# An antibody Fv against a bacterial nucleotidyltransferase family protein

One lysine stands out on this target, a bacterial protein of the nucleotidyltransferase family: it faces two acidic side chains and an arginine on the starting antibody. All structures and binding effects described here come from computer modelling, and none has been measured.

Target sequence: MKKDIDQILKTLQNLIPTLKEKYEISSIEVFRSYVNNLQKKNSDLDLLVTFKRTPGLLKYIKLENFLSDSLGIKVDLVMKNSIKPRFRESILSNTIPV

Starting Fv: VH: EVQLQESGPSLVKPSQTLSLTCSVTGDSVSDSRRSWIRKFPGNKLEYMGYIDEIGYTLYHPSLKSRISITRDTSKNQYYLQLNSVTTEDTATYYCASNIDAVWGAGTTVTVSS VL: DIVLTQSPATLSVTPGDSVSLSCRASQSIDNILHWYQQKSHESPRLLIKYASIRESGIPSRFSGSGSGTDFTLSINSVETEDFGMYFCQQAYSSRRTFGGGTKLEIK

Predicted starting complex, target first:
């Protein structure tokens, strides 16, 4: 369990320059609930993202696929500003920033 | 290269409001989570809270009734406001960014009558 | 809140010695622990992130280890510029907390 989160965080840290330059990401975070459930096989990895400029659908899908390929886990990419205001505190207090 | 610099008063009277500014250079203030951290006499550090890329704020529960963190993207600054201060709020105040990897130089604030 | 207990409170050494500083968490925080150095009249400086990843520009004599509740910062062959305060910080919870610090001082 913990070795998977260590590798996920290390891989994401190494990707930050590419993510910022090519995909214009401002921030990326890992949902803590995934960390608590790493023992489950085929679990999606939910990542929370912000952009300097919101990408078009094609670029968004390319980014999600790039992250999935780089991490070896199916990534479900969630935009932070899509979170309804009433849920923001509970959700954002349960993420790990990269 | 991102740099942070705190500014504001060095002396505030009890019951007043402490207001500090963090000036950001090297990126846009909305590019990263921006936090305030303070160090009390005796070297105890306290994480006060942050404002994130979309303007969401999270505050330490002991401060939630008196703290406000805001930003101004046109000035590339973010701010700390701490209401109803007491002598126990005497500390060195730091702004910080990027998983608290980049810190300002700090500004010492004394709360004294 | 997650309490971080640092030990020893003070560590007196001669330059050239190798030392280890301890940080113990009140609950598991996985590897989400960061180490900071603060010298007199300076701001804190990030040394190690996620327990073991050295921040860019940090000398190789600094290393970190641990996971769960027990963490160690190691300094191989202490240099005169290394004296000062060392703090651990957990970022496992959004209510981030710091340890009480270890003072590294010249013997």
């Amino acid at each position: 369990m913990k070795k998977d989160i260590d590798q996920i965080l290390k891989t994401l840290q190494n990707l930050i320059p590419t993510l910022k330059e090519k995909y214009e990401i401002s921030s990326i975070e890992v949902f803590r609930s995934y960390v608590n459930n790493l023992q489950k096989k085929n679990s999606d990895l939910d990542l929370l993202v912000t952009f300097k400029r919101t990408p078009g659908l094609l670029k968004y899908i390319k980014l999600e696929n790039f992250l999935s390929d780089s991490l070896g886990i199916k990534v479900d990419l969630v935009m932070k500003n899509s979170i309804k205001p009433r849920f923001r505190e509970s959700i954002l207090s349960n993420t790990i920033p990269v | 290269e991102v740099q942070l610099q705190e500014s504001g008063p060095s002396l505030v009277k009890p019951s007043q409001t402490l207001s500090l500014t963090c000036s950001v250079t090297g990126d846009s203030v909305s590019d990263s989570r921006r936090s305030w951290i303070r160090k009390f006499p005796g070297n105890k550090l306290e994480y006060m809270g942050y404002i994130d890329e979309i303007g969401y704020t999270l505050y330490h529960p002991s401060l939630k009734s008196r703290i406000s963190i805001t930003r101004d993207t046109s000035k590339n600054q973010y701010y700390l406001q701490l209401n109803s201060v007491t002598t126990e709020d005497t500390a060195t105040y730091y702004c910080a960014s990027n998983i608290d990897a980049v810190w300002g130089a700090g500004t010492t604030v004394t709360v004294s009558s | 809140d997650i309490v971080l207990t640092q030990s020893p409170a003070t560590l007196s050494v001669t330059p050239g010695d190798s030392v280890s500083l301890s940080c113990r968490a009140s609950q598991s925080i996985d590897n989400i622990l960061h180490w900071y150095q603060q010298k007199s009249h300076e701001s804190p400086r990030l040394l190690i992130k996620y327990a073991s990843i050295r921040e860019s520009g940090i000398p190789s004599r600094f290393s970190g280890s641990g996971s769960g509740t027990d963490f160690t910062l190691s300094i191989n062959s202490v240099e005169t510029e290394d004296f000062g305060m060392y703090f651990c910080q957990q970022a496992y919870s959004s209510r981030r907390t710091f340890g009480g610090g270890t003072k590294l001082e010249i013997k």

Antibody residues are marked HC (heavy chain) or LC (light chain), and unmarked residues belong to the target. Numbering runs sequentially along each chain and follows no antibody scheme. Each design is made from, and compared with, the baseline, meaning the best sequence so far.

## Design 1: HC I54F

HC Ile54, in CDR-H2, rests against Lys80 and Asn81. With phenylalanine in its place, predicted binding is much weaker, and the model finds no reliable arrangement of the complex. The rigid ring may be too bulky for this spot.

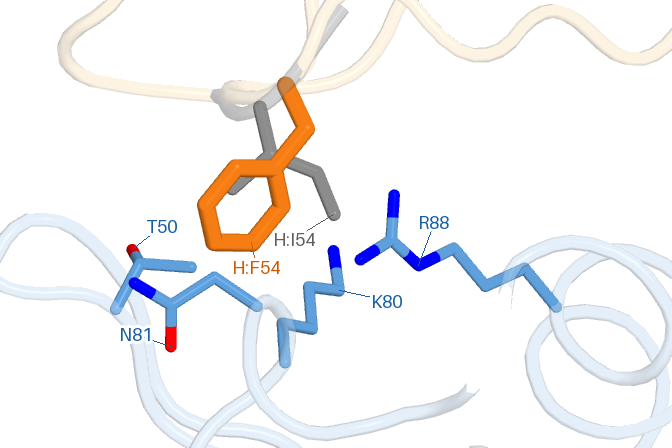
HC I54F near Lys80, Asn81 and Arg88, with the old side chain gray, the new one orange and target residues blue. The close-ups each come from a single predicted structure, whose polar contacts are dashed; a bond that most other predictions lack is treated as absent in the text.

## Design 2: HC D52T

Threonine replaces HC Asp52, a CDR-H2 residue that forms a salt bridge with Lys80. Predicted binding weakens sharply, and the docking becomes uncertain. Threonine is similar in size but neutral, which suggests that the charge matters.

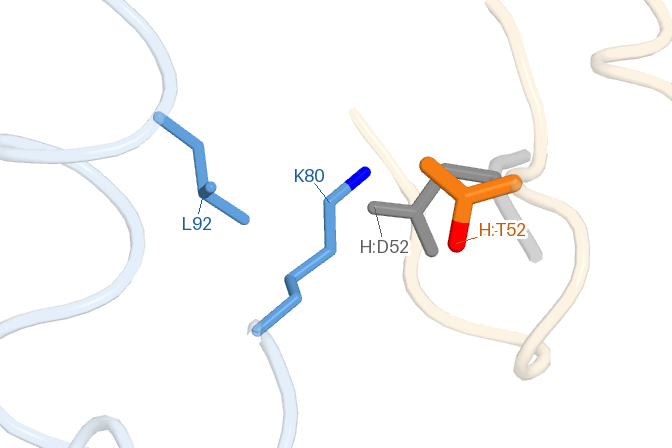
HC D52T near Lys80 and Leu92, overlaid on the baseline pose.

## Design 3: HC Y56F

This substitution removes the hydroxyl from HC Tyr56, which lies across Arg88, Glu89 and Leu92. Predicted binding is essentially unchanged, so the baseline stays. Phenylalanine touches the same helical residues, and the ring apparently does most of the work.

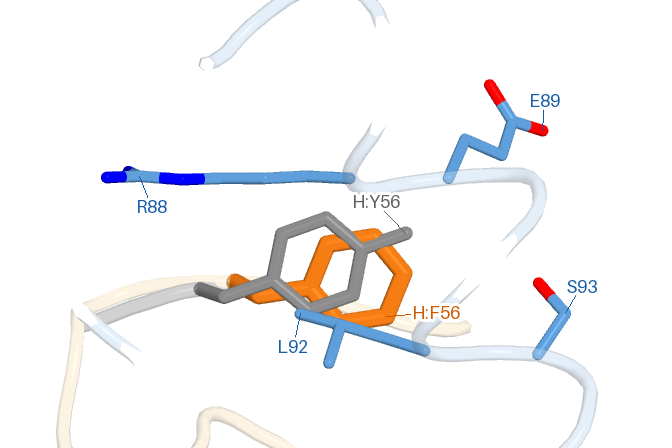
HC Y56F beside Arg88, Glu89 and Leu92.

## Design 4: HC E53L, LC Y50G, LC S94G

HC Glu53 pairs with Lys80, hydrogen-bonds to Ser27 and touches Thr50. LC Tyr50 covers Leu9 and Gln13 and hydrogen-bonds to the Pro97 backbone, while LC Ser94 meets Ser93. Replacing all three makes predicted binding far weaker and leaves no trustworthy pose. Losing the acid or the ring could be responsible, but their effects cannot be separated.

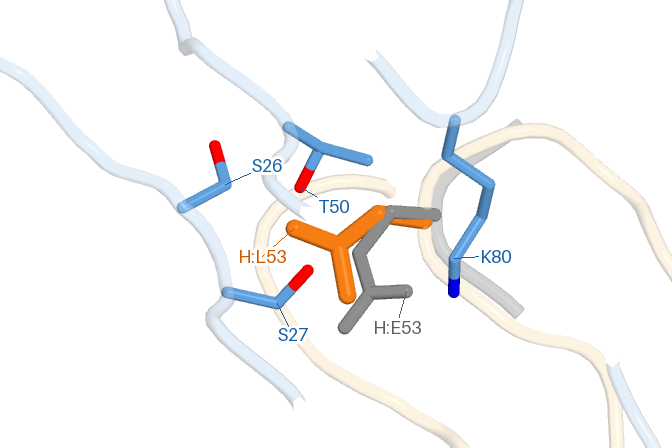
HC E53L near Ser27, Thr50 and Lys80, overlaid on the baseline pose.

## Design 5: HC N98Q, LC N31V, LC A91L

Of these three residues, only LC Asn31 in CDR-L1 makes steady contact with the target, hydrogen-bonding to Asp6. Together the substitutions give stronger predicted binding, and all three enter the baseline.

LC Val31 grazes Ile5, Asp6 and Leu9, LC Leu91 brushes Ile96, and HC Gln98 still has no steady partner. Elsewhere, HC Arg33 gains contact with Pro97, and LC Asp30 with Val35. The added nonpolar surface may seat the antibody better, though no single substitution can be credited.

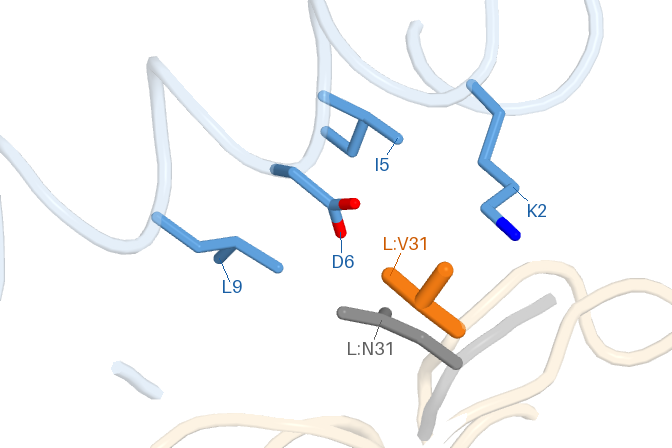
LC N31V beside Ile5, Asp6 and Leu9.

## Design 6: HC D31Y, HC Y56K, LC I32Y

HC Asp31 forms a salt bridge with Lys52, and LC Ile32 leans on Ile96. HC Tyr56 keeps its helical contacts and here also hydrogen-bonds to the Glu89 backbone. The triple variant is predicted to bind far more weakly, and its position on the target is unresolved. Plausible causes include the lost salt bridge, a positive charge near Arg88 and crowding at Ile96.

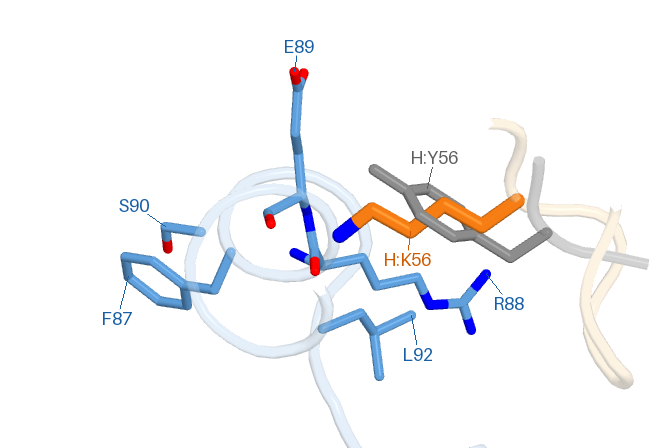
HC Y56K near Arg88, Glu89 and Leu92, overlaid on the baseline pose.

## Design 7: LC D30E

LC Asp30, which touches Val35 from CDR-L1, is lengthened by one methylene. Predicted binding stays about level, and the aspartate is retained. The glutamate reaches Ile5 instead, and LC Tyr92 loses a hydrogen bond to Asn36. Either acid meets a nonpolar partner, which may be why the exchange achieves little.

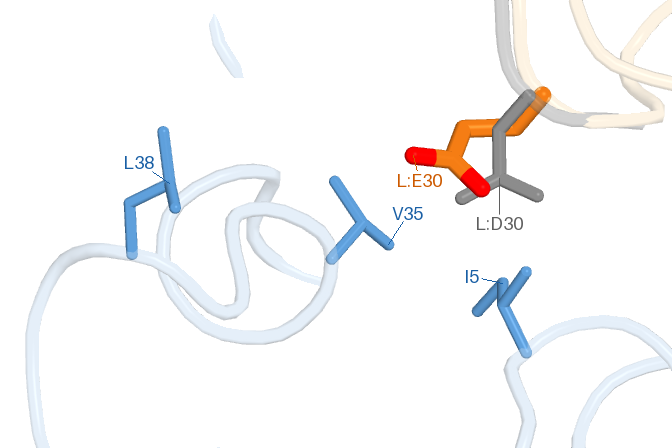
LC D30E near Ile5, Val35 and Leu38.

## Design 8: HC E53K

This substitution reverses the charge of HC Glu53, which touches Thr50 and pairs with Lys80 but also lies near the acidic Glu29. Much weaker predicted binding follows, with no dependable model of the complex. Any attraction to Glu29 is probably outweighed by repulsion from Lys80.

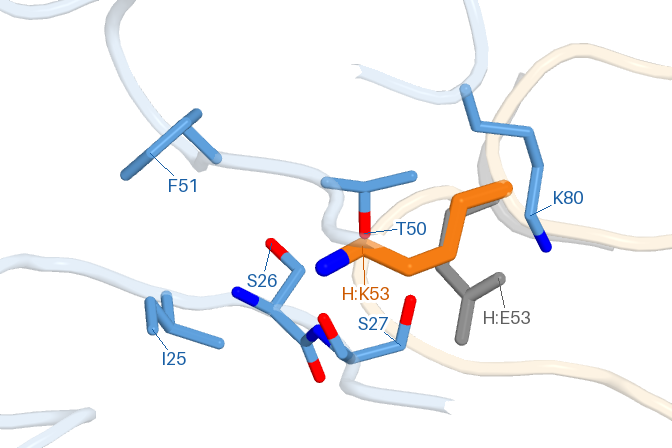
HC E53K near Ser27, Thr50 and Lys80, overlaid on the baseline pose.

## Design 9: LC Y92W

LC Tyr92, in CDR-L3, lies against Arg32 and hydrogen-bonds to Asn36. Tryptophan makes predicted binding stronger and is carried forward.

The new residue spans Arg32, Val35, Asn36 and Ile96 and forms a backbone hydrogen bond with Arg32. LC Tyr50 also gains contact with Val98, and LC Ile53 with Gln13. The broader ring seems to suit a patch that tyrosine only partly covers.

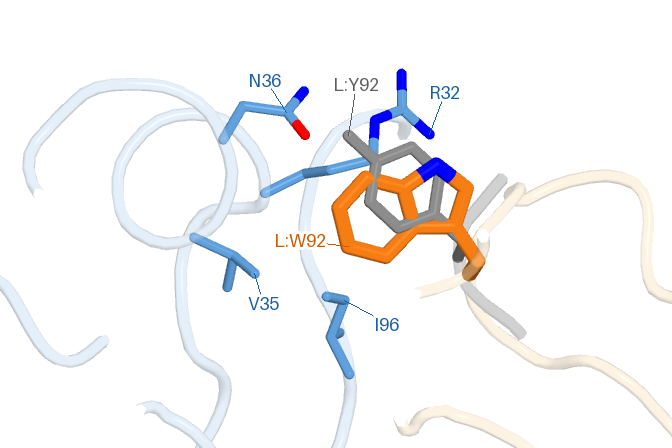
LC Y92W among Arg32, Val35, Asn36 and Ile96.

## Design 10: HC D52T

Threonine is tried again on the updated baseline, where HC Asp52 still pairs with Lys80. Once more, predicted binding is far weaker and the pose is in doubt. The gains made elsewhere apparently cannot make up for this salt bridge.

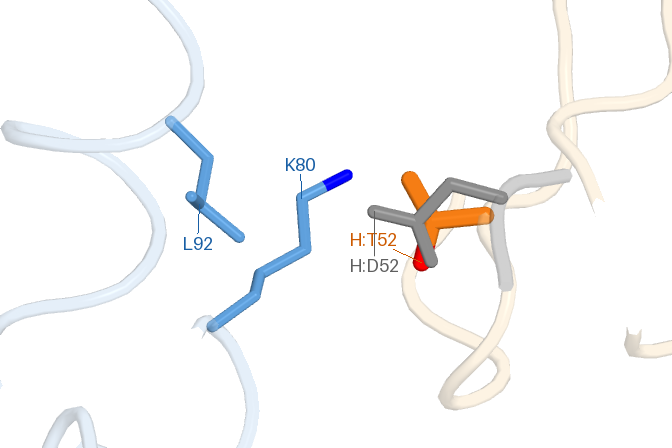
HC D52T near Lys80 and Leu92, overlaid on the updated baseline pose.

## Design 11: HC D52E, LC I32L, LC S93W

These substitutions lengthen the acid facing Lys80, rebranch the LC Ile32 side chain against Ile96, and enlarge LC Ser93, which only skims Arg32. The combination weakens predicted binding.

Each new residue keeps its predecessor's contact, including the salt bridge, and HC Glu53 regains contact with Ser27. However, LC Trp92 loses Ile96 and LC Tyr50 loses Val98. A poorer light-chain fit may be the cause, but it cannot be traced to one substitution.

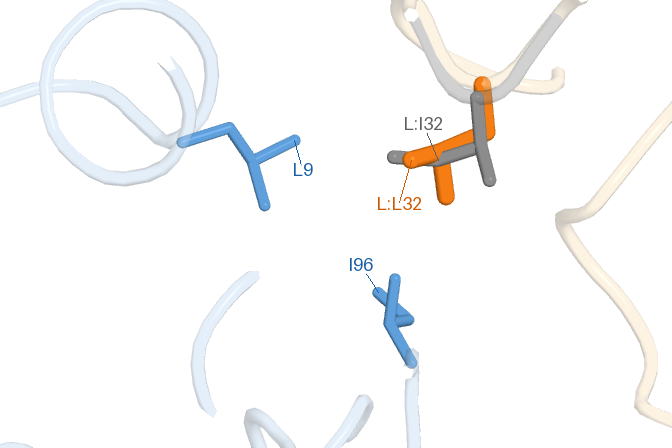
LC I32L beside Leu9 and Ile96.

## Design 12: LC I53M

Methionine replaces LC Ile53, which sits in CDR-L2 against Lys10 and Gln13. There is no clear change in predicted binding, and isoleucine stays. The flexible side chain also reaches Leu9, while LC Tyr50 loses Val98, so gain and loss may cancel.

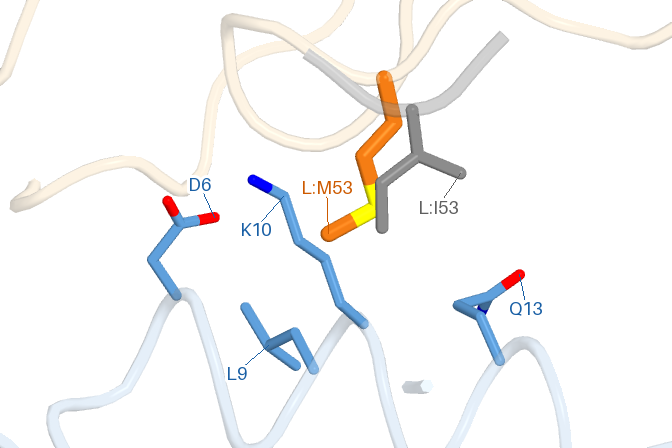
LC I53M beside Leu9, Lys10 and Gln13.

## Design 13: LC D30F

LC Asp30, still in contact with Val35, is exchanged for an aromatic residue. Predicted binding becomes stronger, and phenylalanine joins the baseline.

The partner remains Val35, whose methyl groups probably suit a nonpolar ring better than either acid. Across the interface, HC Ile54 gains contact with Arg88 and HC Tyr56 gains a hydrogen bond to Glu89, so a small shift of the whole Fv may contribute.

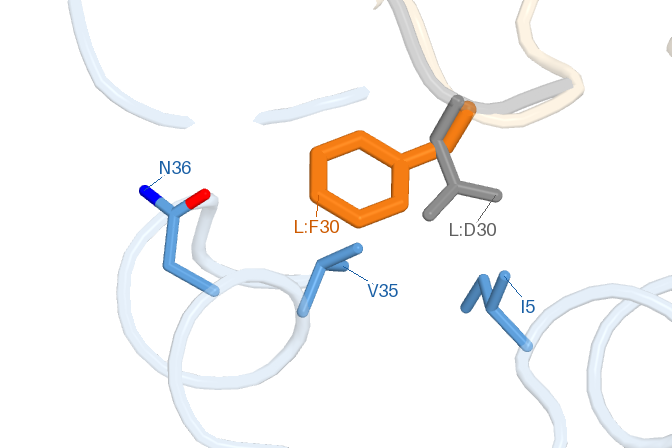
LC D30F near Ile5, Val35 and Asn36.

## Design 14: HC Y56W, HC L58G, HC I99Q

HC Tyr56 now engages Glu89 and Leu92, HC Leu58 touches Ser93, and HC Ile99 in CDR-H3 covers Pro97 and Val98. With all three substituted, predicted binding is much weaker.

HC Trp56 leaves Glu89 and contacts Lys80, Ile83, Arg88 and Leu92. HC Gly58 has no steady contact, and HC Gln99 keeps only Pro97. The salt bridges from HC Arg33 to Glu29 and from HC Glu53 to Lys80 both disappear. The heavy chain seems to be unsettled as a whole, with no one substitution clearly responsible.

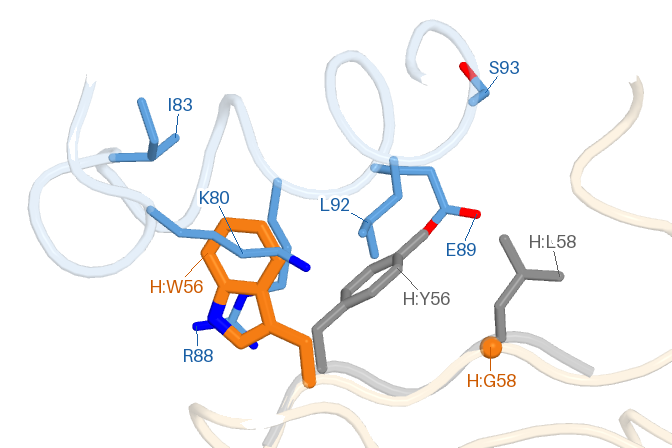
HC Y56W and HC L58G near Lys80, Arg88, Glu89, Leu92 and Ser93.

## Design 15: LC F30W

The ring of LC Phe30, resting on Val35, is enlarged to an indole. Predicted binding holds roughly steady, so phenylalanine remains. Tryptophan touches Ile5 as well, but the smaller ring apparently captures most of the benefit already.

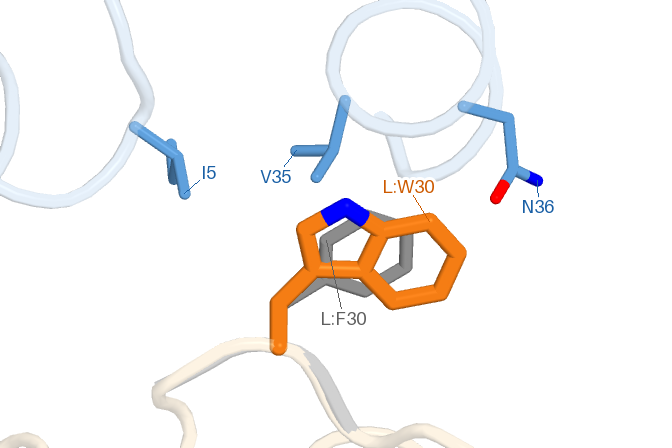
LC F30W near Ile5, Val35 and Asn36.

## Design 16: LC S94G

LC Ser94, in contact with Ser93 from CDR-L3, loses its side chain, this time as the only substitution. The design is predicted to bind about as well as the baseline and is not adopted.

Glycine forms a backbone-to-backbone hydrogen bond with Ser93, which may compensate. Heavy-chain contacts also rearrange, and HC Glu53 gives up its salt bridge to Lys80 at no evident net cost. The result suggests that the other two substitutions drive the loss in design 4.

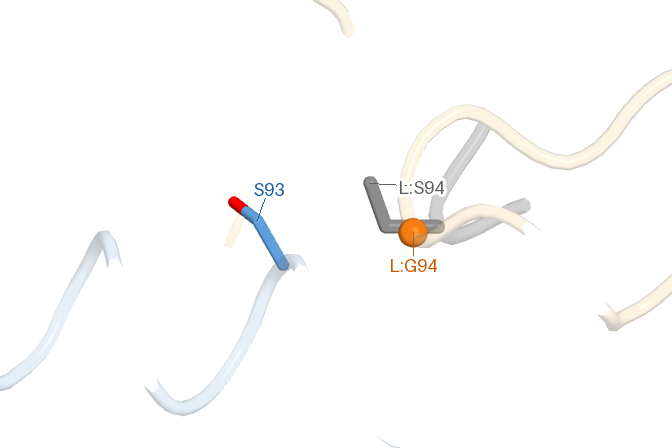
LC S94G beside Ser93.

## Design 17: LC L91E

Glutamate replaces LC Leu91, a CDR-L3 residue in light contact with Ile96 and Pro97. Predicted binding is weaker. The acid grazes the same residues, while HC Ile99 loses Pro97 and LC Lys49 adds contact with Gln13. Placing a charge beside this nonpolar strand probably carries a desolvation cost.

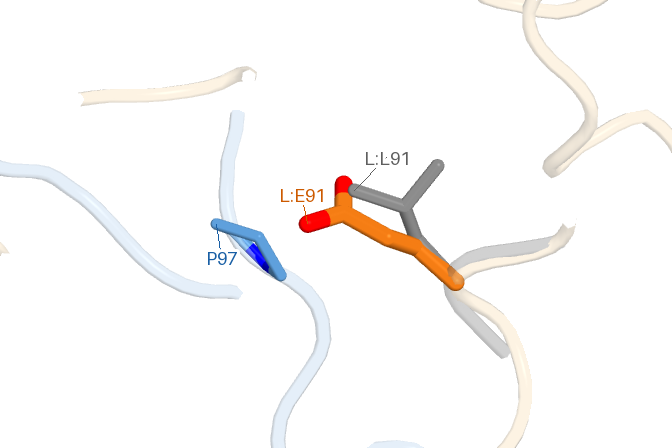
LC L91E near Pro97.

## The resulting Fv

Design 13 is the best overall, with a confidently modelled interface and much stronger predicted binding than the starting Fv. It carries HC N98Q, LC D30F, LC N31V, LC A91L and LC Y92W.

Final sequence: VH: EVQLQESGPSLVKPSQTLSLTCSVTGDSVSDSRRSWIRKFPGNKLEYMGYIDEIGYTLYHPSLKSRISITRDTSKNQYYLQLNSVTTEDTATYYCASQIDAVWGAGTTVTVSS VL: DIVLTQSPATLSVTPGDSVSLSCRASQSIFVILHWYQQKSHESPRLLIKYASIRESGIPSRFSGSGSGTDFTLSINSVETEDFGMYFCQQLWSSRRTFGGGTKLEIK

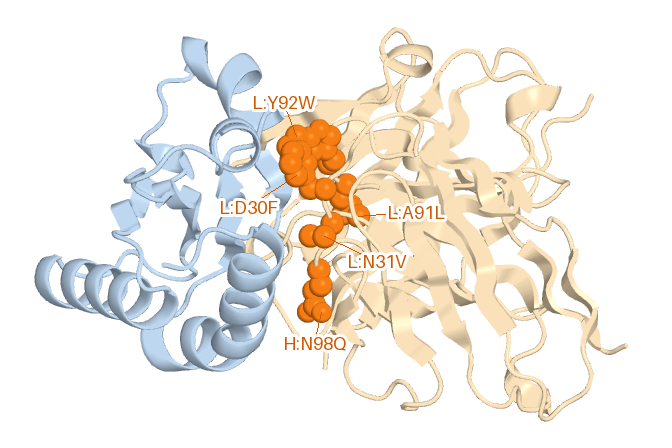
The final complex, with the target pale blue, the antibody pale orange and the substituted side chains as orange spheres.

## What the target wants

Around Lys80, the predictions favor the original CDR-H2: aspartate at HC 52, glutamate at HC 53 and isoleucine at HC 54. A six-membered aromatic ring at HC 56 suits the helix bearing Glu89 and Leu92, and its hydroxyl appears optional.

On the light chain, they favor tryptophan at LC 92 to span Arg32, Val35, Asn36 and Ile96, and phenylalanine or tryptophan at LC 30 against Val35. LC 53 accepts isoleucine or methionine, and LC 94 serine or glycine. Valine at LC 31, leucine at LC 91 and glutamine at HC 98 are supported as a group. LC Tyr50, LC Ile32 and HC Ile99 line the target's C-terminal end and look worth keeping, although none is tested alone.

The predictions argue against threonine at HC 52, lysine at HC 53, phenylalanine at HC 54 and glutamate at LC 91. In general, they favor acids facing Lys80 and nonpolar or aromatic surface facing Val35 and Ile96.